Designing a minibinder against a Haemophilus phage tail protein

The surface this binder covers on a Haemophilus phage tail protein includes an exposed strand edge, a largely hydrophobic sheet face and the loops around it. The 65-residue starting design pairs its first strand with that edge and lays its second helix across the face. All structures and outcomes here come from computer prediction, and none is measured.

Target sequence: MKFHSAIRKEVLAFIAETVPNIKNFYNGIPNISNIESELPLICVHLDNAEVDPAAVGYQEWEADLNIGIFVPFDKSEEYLDEIASEVYEQLLTHQFNTILRKQAQRYEYDYDDDKVWVSSAISFRINYNFEAVNLYLRQLIEQGYTDV

Starting binder: NEVTITDSEIDEEAYEEAASKSKSKSKNPFLRAMSFFLEKGSDELSEALEAAGFREKSYRVRVKQ

Computed backbone of the complex, before any changes:
Amino acid sequence: MKFHSAIRKEVLAFIAETVPNIKNFYNGIPNISNIESELPLICVHLDNAEVDPAAVGYQEWEADLNIGIFVPFDKSEEYLDEIASEVYEQLLTHQFNTILRKQAQRYEYDYDDDKVWVSSAISFRINYNFEAVNLYLRQLIEQGYTDV
Amino acid sequence: NEVTITDSEIDEEAYEEAASKSKSKSKNPFLRAMSFFLEKGSDELSEALEAAGFREKSYRVRVKQ
Repeated sequence: MKFHSAIRKEVLAFIAETVPNIKNFYNGIPNISNIESELPLICVHLDNAEVDPAAVGYQEWEADLNIGIFVPFDKSEEYLDEIASEVYEQLLTHQFNTILRKQAQRYEYDYDDDKVWVSSAISFRINYNFEAVNLYLRQLIEQGYTDV
Repeated sequence: NEVTITDSEIDEEAYEEAASKSKSKSKNPFLRAMSFFLEKGSDELSEALEAAGFREKSYRVRVKQ
């Protein structure tokens, strides 16, 4: 959905500006042929999007915002956690144009059985509406950004 | 500094299938789907999921750090 891509782009651009030493950023789930050459990486994904039909002429959406952090296996878990802490701290206090509200939900690890990478995910439950996303997109056009 | 940002959009059905077939034991379907795509690389199953609607576009951006 076009509005979901705009939300992911705003979040990812902010992370790219504020979190150092990340080699690659993915707006969505990556299709990668050689993961080792792309680490450390961060991706942003939206899942479980639901609409609240409560207001006539007004729709509020709710979704899971997943921030995936993937680092080389030969780094320590402390290395992964330091990156995750920076991401979490930056996201917690930042007000995005495309997001009405966000609430932290989970921090979860996943370990590669083939020992290429270690990972974690920070998950937020977010609320948004298409009016706010459209306003953001129009502001980008006024600033000369056209990749919407 | 320059960073690589890739726009990567996947069908919901392909995402759910990847999470379902993942070797990962994570309770988080997002982490299971990521594990699936990262573990297999660019083999025949990845090709089948691309045909199911996987879209990518890579570009570089300059960031203030």

Each round changes binder residues in the running best, which at first is the starting design.

Round 1. True or false: S42E strengthens predicted binding to the target.

Result: False; predicted binding is essentially unchanged. The loop serine has no lasting contact, while glutamate rests against target S33. Contacts elsewhere come and go with no net benefit, and the starting design stays.

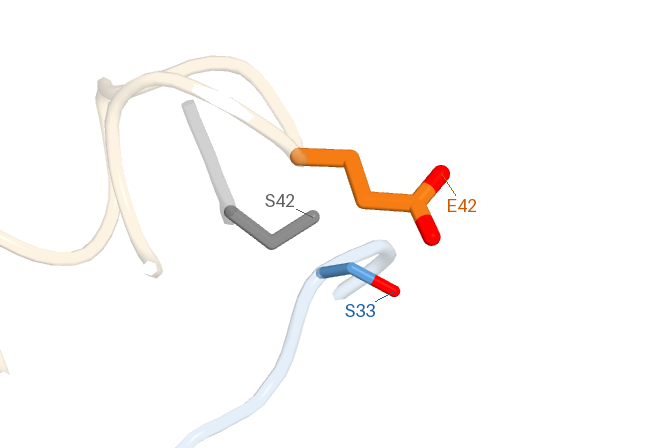
S42E beside target S33, with the old side chain gray, the new one orange and the target blue. Here and below, any dashes link polar atoms that lie close in one sampled model; only those that persist from model to model count as bonds in the text.

Round 2. Is the E56Q variant predicted to bind more tightly or more loosely than the running best?

Result: More tightly, by prediction, so E56Q is carried forward. At this position in the binder's second strand, both side chains lie against target N31 and hydrogen-bond to its backbone. The contacts do not explain the gain; shedding a negative charge while keeping the shape may be what helps.

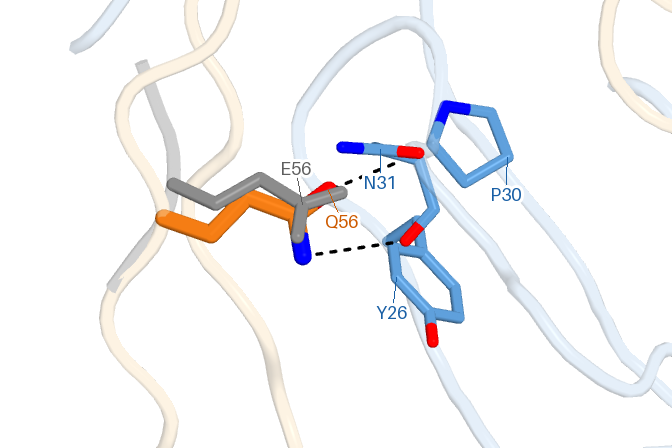
E56Q with target Y26, P30 and N31.

Round 3. Does E39K/Y59R strengthen or weaken the modelled complex?

Result: It strengthens the modelled complex, and both changes are kept. Binder E39, just past the second helix, sits near the like charge of target D114, whereas lysine forms a salt bridge with target D112. Position 59 only grazes the target before and after. Turning repulsion into attraction is a plausible reason, though neither change is tested alone.

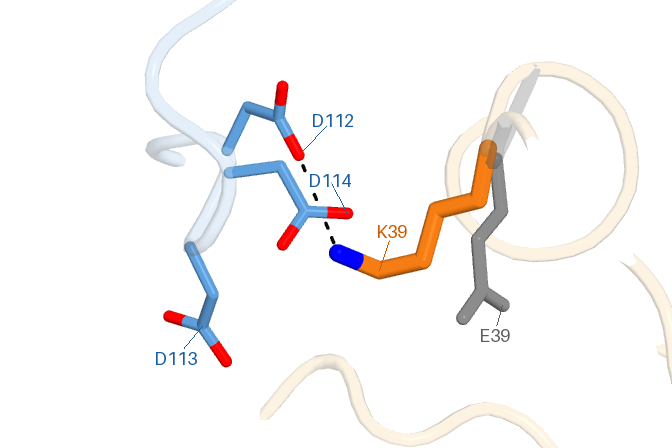
E39K with target D112, D113 and D114.

Round 4. Would F37Y/K39N/F54H/Q56E be worth keeping for binding purposes?

Result: No, predicted binding declines. Asparagine 39 reduces the salt bridge with target D112 to a hydrogen bond, and position 56 regains its negative charge. Histidine 54 hydrogen-bonds to the backbone of target I29 instead of packing against that residue, while tyrosine 37 keeps its I29 contact. The lost positive and added negative charge may contribute, but the effects cannot be separated.

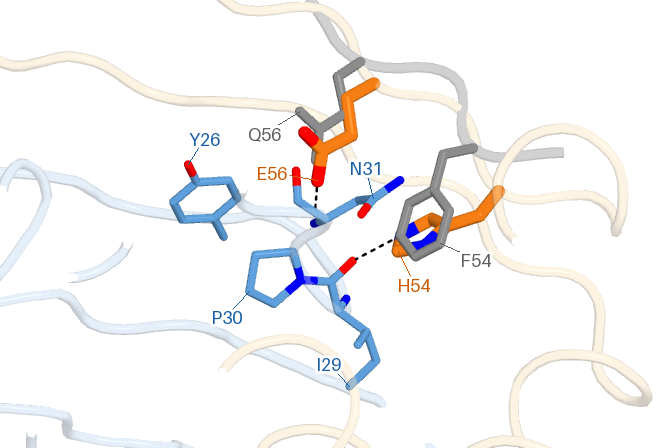
Q56E and F54H with target Y26, I29, P30 and N31.

Round 5. If N1G/D11N/E16R/L49F were made, would you expect a stronger or weaker binder?

Result: Stronger, as computed, and all four changes join the running best. None of the old residues holds a steady contact. Now arginine 16, in the first helix, forms a salt bridge with target D47 and a hydrogen bond with N48, while phenylalanine 49, in the third, reaches target N31. Either or both could account for the gain; positions 1 and 11 remain unengaged.

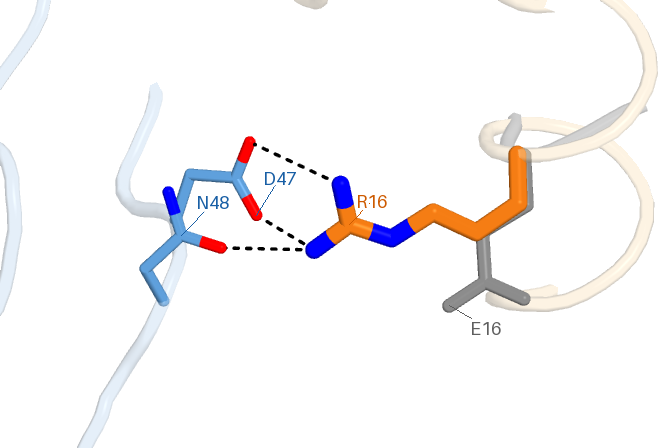
E16R with target D47 and N48.

Round 6. True or false: F54H strengthens predicted binding.

Result: False; predicted binding gets weaker. Binder F54, in a loop, covers target I29, P30 and N31, but histidine only brushes I29 and N31. This lone change suggests that the target loop prefers the larger, nonpolar ring.

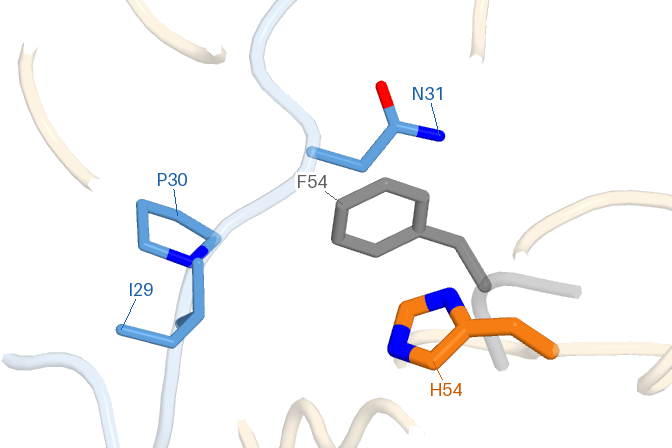
F54H with target I29, P30 and N31.

Round 7. Would you expect the S46K variant to bind more tightly or more loosely than the running best?

Result: More loosely, in the prediction. The serine, in the third helix, has no stable target partner. Lysine hydrogen-bonds to the backbone of target I32, which binder L38 now touches too. Added contacts do not explain a decline, though confining a long, charged side chain may cost more than it returns.

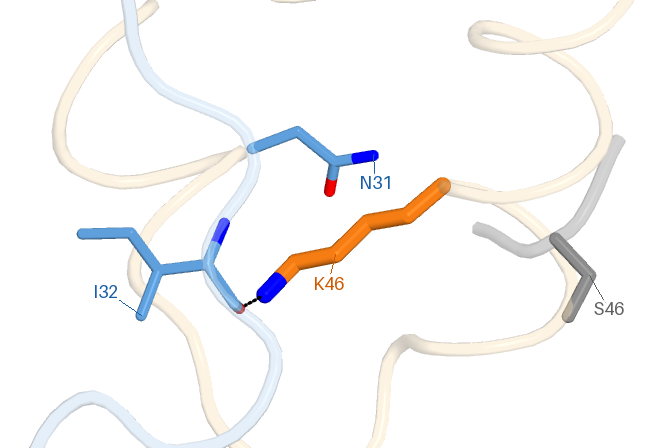
S46K with target N31 and I32, the old binder laid onto the new pose.

Round 8. Does R16E/K39E/F49L/Q56E strengthen or weaken the complex?

Result: It greatly weakens the predicted complex. These reversions remove the salt bridges from position 16 to target D47 and from 39 to target D112 and D114, along with the packing of 49 against target N31. Position 56 keeps its contacts. A sharp shift toward negative charge probably suits this acidic surface poorly.

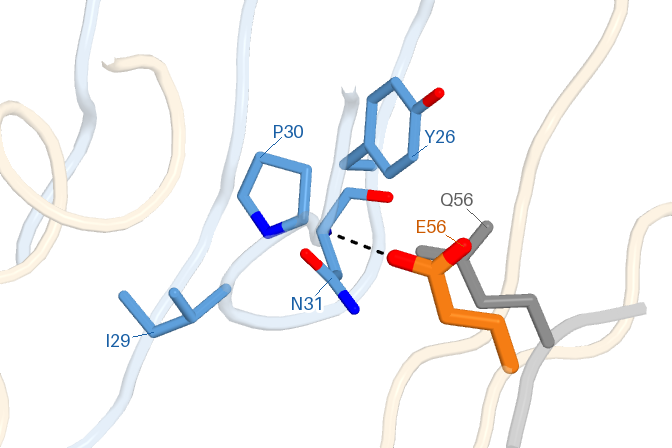
Q56E with target Y26, I29, P30 and N31.

Round 9. If S42E/F54H were adopted, would it be worth keeping?

Result: No, computed binding declines. Glutamate 42 hardly reaches target S33. Histidine 54 gains a hydrogen bond to the backbone of target I29 but gives up packing against I29 and P30. Rounds 1 and 6 point to F54H as the likelier cause.

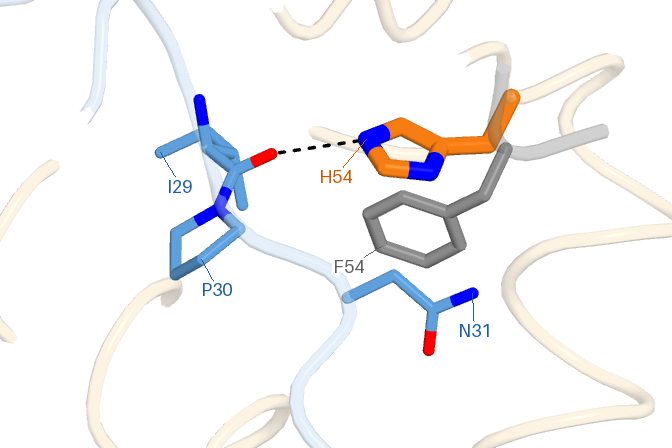
F54H beside target I29, P30 and N31.

Round 10. With T4P/F30M/F54H/K57M, would you call the design a stronger or weaker binder?

Result: Far weaker, by prediction. Proline, which lacks an amide hydrogen, loses the backbone pairing of position 4 with target K23 and F25. Methionine 30, in the second helix, misses the phenylalanine's contacts with target C43 and A121. Histidine 54 again packs less, and methionine 57 drops a salt bridge with target D147. Any of these could contribute.

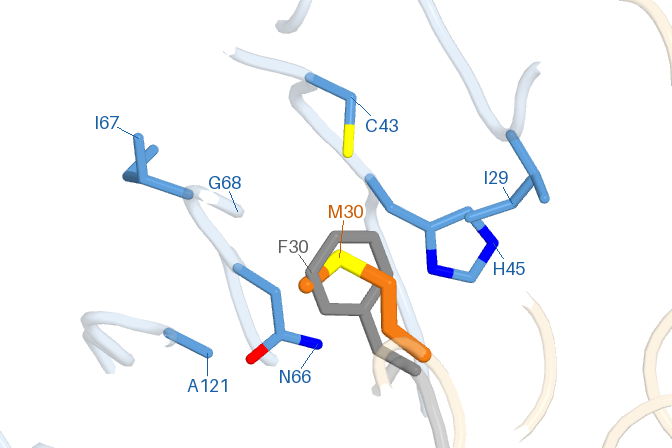
F30M with target I29, C43, H45, N66, I67, G68 and A121.

Round 11. True or false: L38V strengthens predicted binding.

Result: False; modelled binding weakens. The leucine, in the second helix, nestles against target I35, F70 and W117. The shorter valine no longer reaches F70, and binder K39 loses its bridge to target D112. New backbone hydrogen bonds to target I32 apparently fail to compensate.

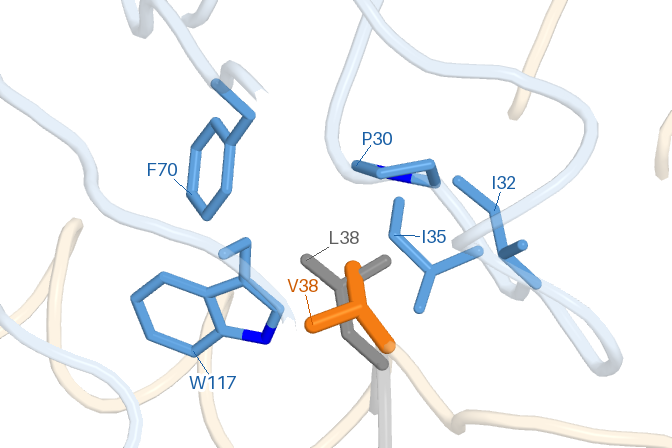
L38V with target P30, I32, I35, F70 and W117.

Round 12. Is the T4E/K23E/S26N/K39R variant expected to bind more tightly or more loosely than the running best?

Result: Much more loosely, as modelled. Glutamate 4 loses the backbone pairing with target K23 and F25, and arginine 39 bridges to target D114 but no longer D112. Asparagine 26 trades contact with target D110 for a hydrogen bond to the Y109 backbone. Binder position 23 still skims target D113, now with like charge. A loosened strand and added negative charge are both plausible causes.

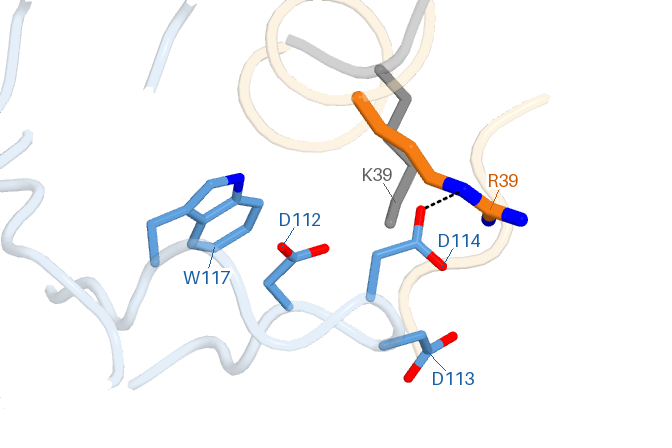
K39R with target D112, D113, D114 and W117.

Round 13. Does F36Y/S42E strengthen or weaken the complex?

Result: It weakens the computed complex. Neither position 36, in the second helix, nor loop position 42 steadily touches the target before or after, so the contacts leave this unexplained.

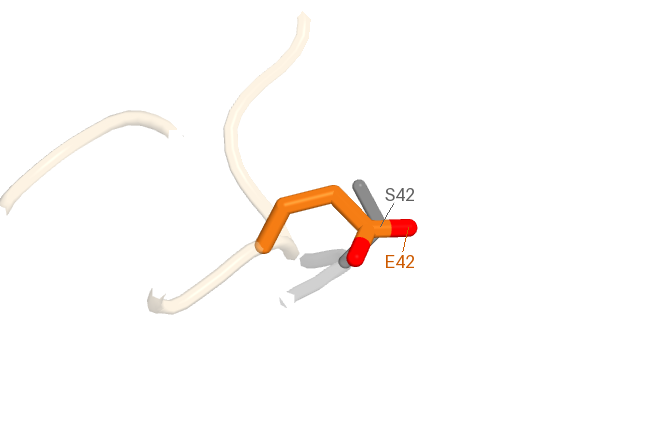
S42E, with no target residue near enough to draw.

Round 14. Would S20R/F54H be worth keeping for binding purposes?

Result: No, predicted binding falls. Position 20, in the first helix, stays out of contact. Histidine 54 still lies against target P30 and N31, but swaps packing against I29 for a hydrogen bond to its backbone. The outcome agrees with F54H alone.

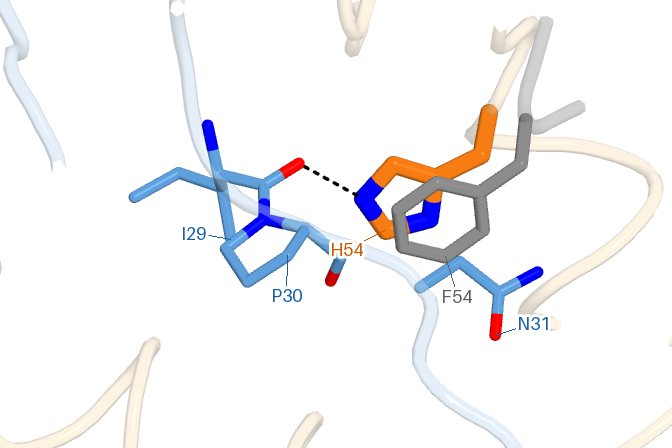
F54H next to target I29, P30 and N31.

Round 15. If D7E/L38M/K39D/Q65E were made, would you expect a stronger or weaker binder?

Result: Far weaker in the prediction. Aspartate 39 replaces the salt bridges to target D112 and D114 with a like charge near D114, and glutamate 65, at the binder's end, lets go of target P20 and I22. Glutamate 7 keeps the hydrogen bond to target N27, and methionine 38 keeps the leucine's partners. The charge reversal is a likely contributor, though not isolated.

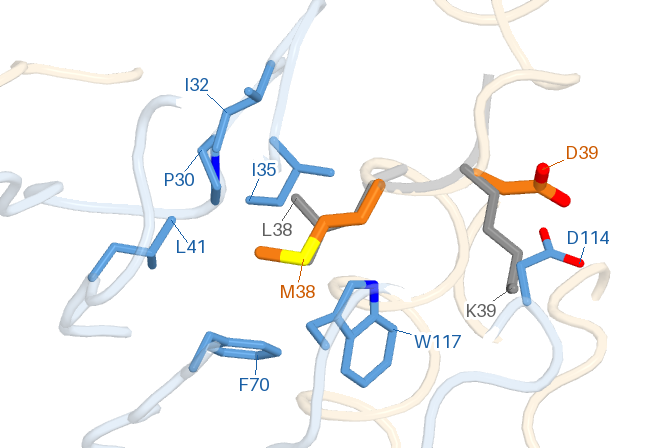
L38M and K39D with target I35, L41, F70, D114 and W117.

Round 16. True or false: N28R/K40T/Q56L/Q65L strengthens predicted binding.

Result: False; predicted binding gets far weaker. In the running best, all four positions make hydrogen bonds: 28 to target E108, 40 to target N31 and I32, 56 to target N31, and 65 to target I22. The variant cannot be placed reliably on the target, so its contacts are unknown and no single change can be blamed.

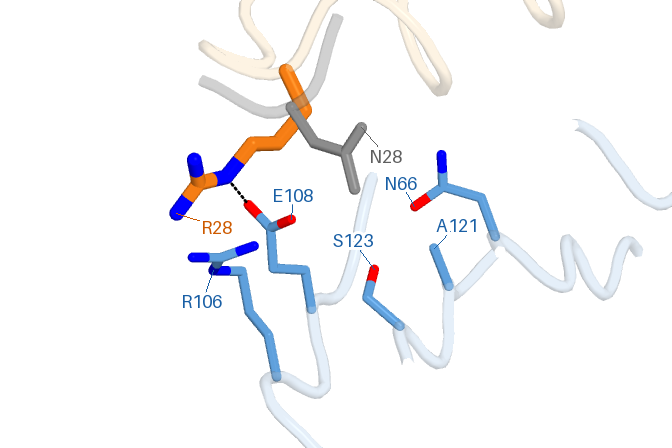
N28R with target N66, R106, E108, A121 and S123.

Round 17. Is the L31F/S35T/L38F/V63I variant predicted to bind more tightly or more loosely than the running best?

Result: More loosely, as computed. Phenylalanine 31 adds contacts with target Y109 and S120, and phenylalanine 38 with target P30 and I32. Threonine 35 stays against target W117, while isoleucine 63 loses target E17. Binder S24, S26 and N28 also lose contacts with target D110 or E108, suggesting that a bulkier helix unsettles the loop before it.

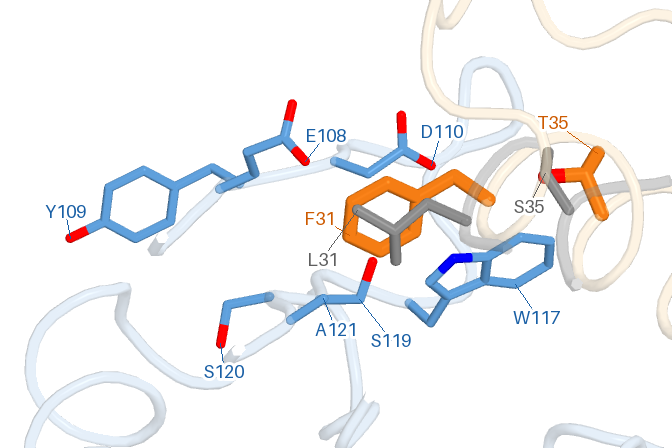
L31F and S35T with target E108, Y109, D110, W117, S120 and A121.

The overall best is the design from round 5, which carries N1G/D11N/E16R/E39K/L49F/E56Q/Y59R. It is predicted to bind far better than the start, with a confidently modelled interface.

Final binder: GEVTITDSEINEEAYREAASKSKSKSKNPFLRAMSFFLKKGSDELSEAFEAAGFRQKSRRVRVKQ

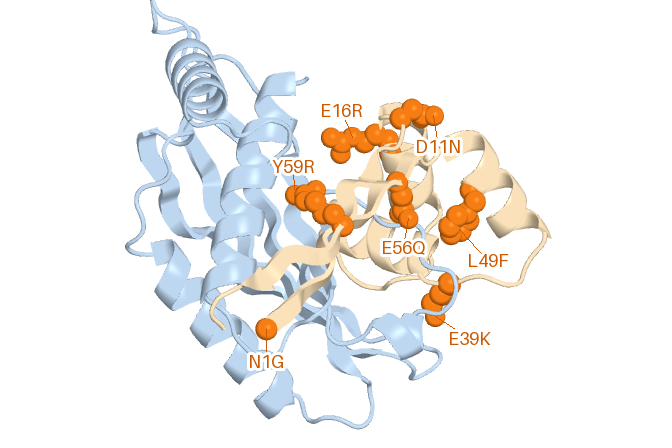
The final complex, with the target pale blue, the binder pale orange and side chains that differ from the start as orange spheres.

The predictions favor a binder whose first strand pairs, through the backbone of T4, T6 and S8, with target K23, F25 and N27. They favor hydrophobic side chains at binder 30, 31, 34, 37 and 38 over the surface around target I29, C43, F70, W117 and A121. The clearest preferences are leucine over valine at 38, phenylalanine over histidine at 54, and glutamine over glutamate at 56. At the rim, the best design sets R16 against target D47, K39 against target D112 and D114, and F49 against target N31, although each arrives alongside other changes.

The predictions disfavor lysine at binder 46 and, on the evidence of combined changes, acidic residues facing the target's aspartates, proline or glutamate at 4, extra bulk along the second helix, and replacing the polar residues at 28, 40, 56 and 65 together. Close fit and complementary charge appear to matter more than simply adding contacts.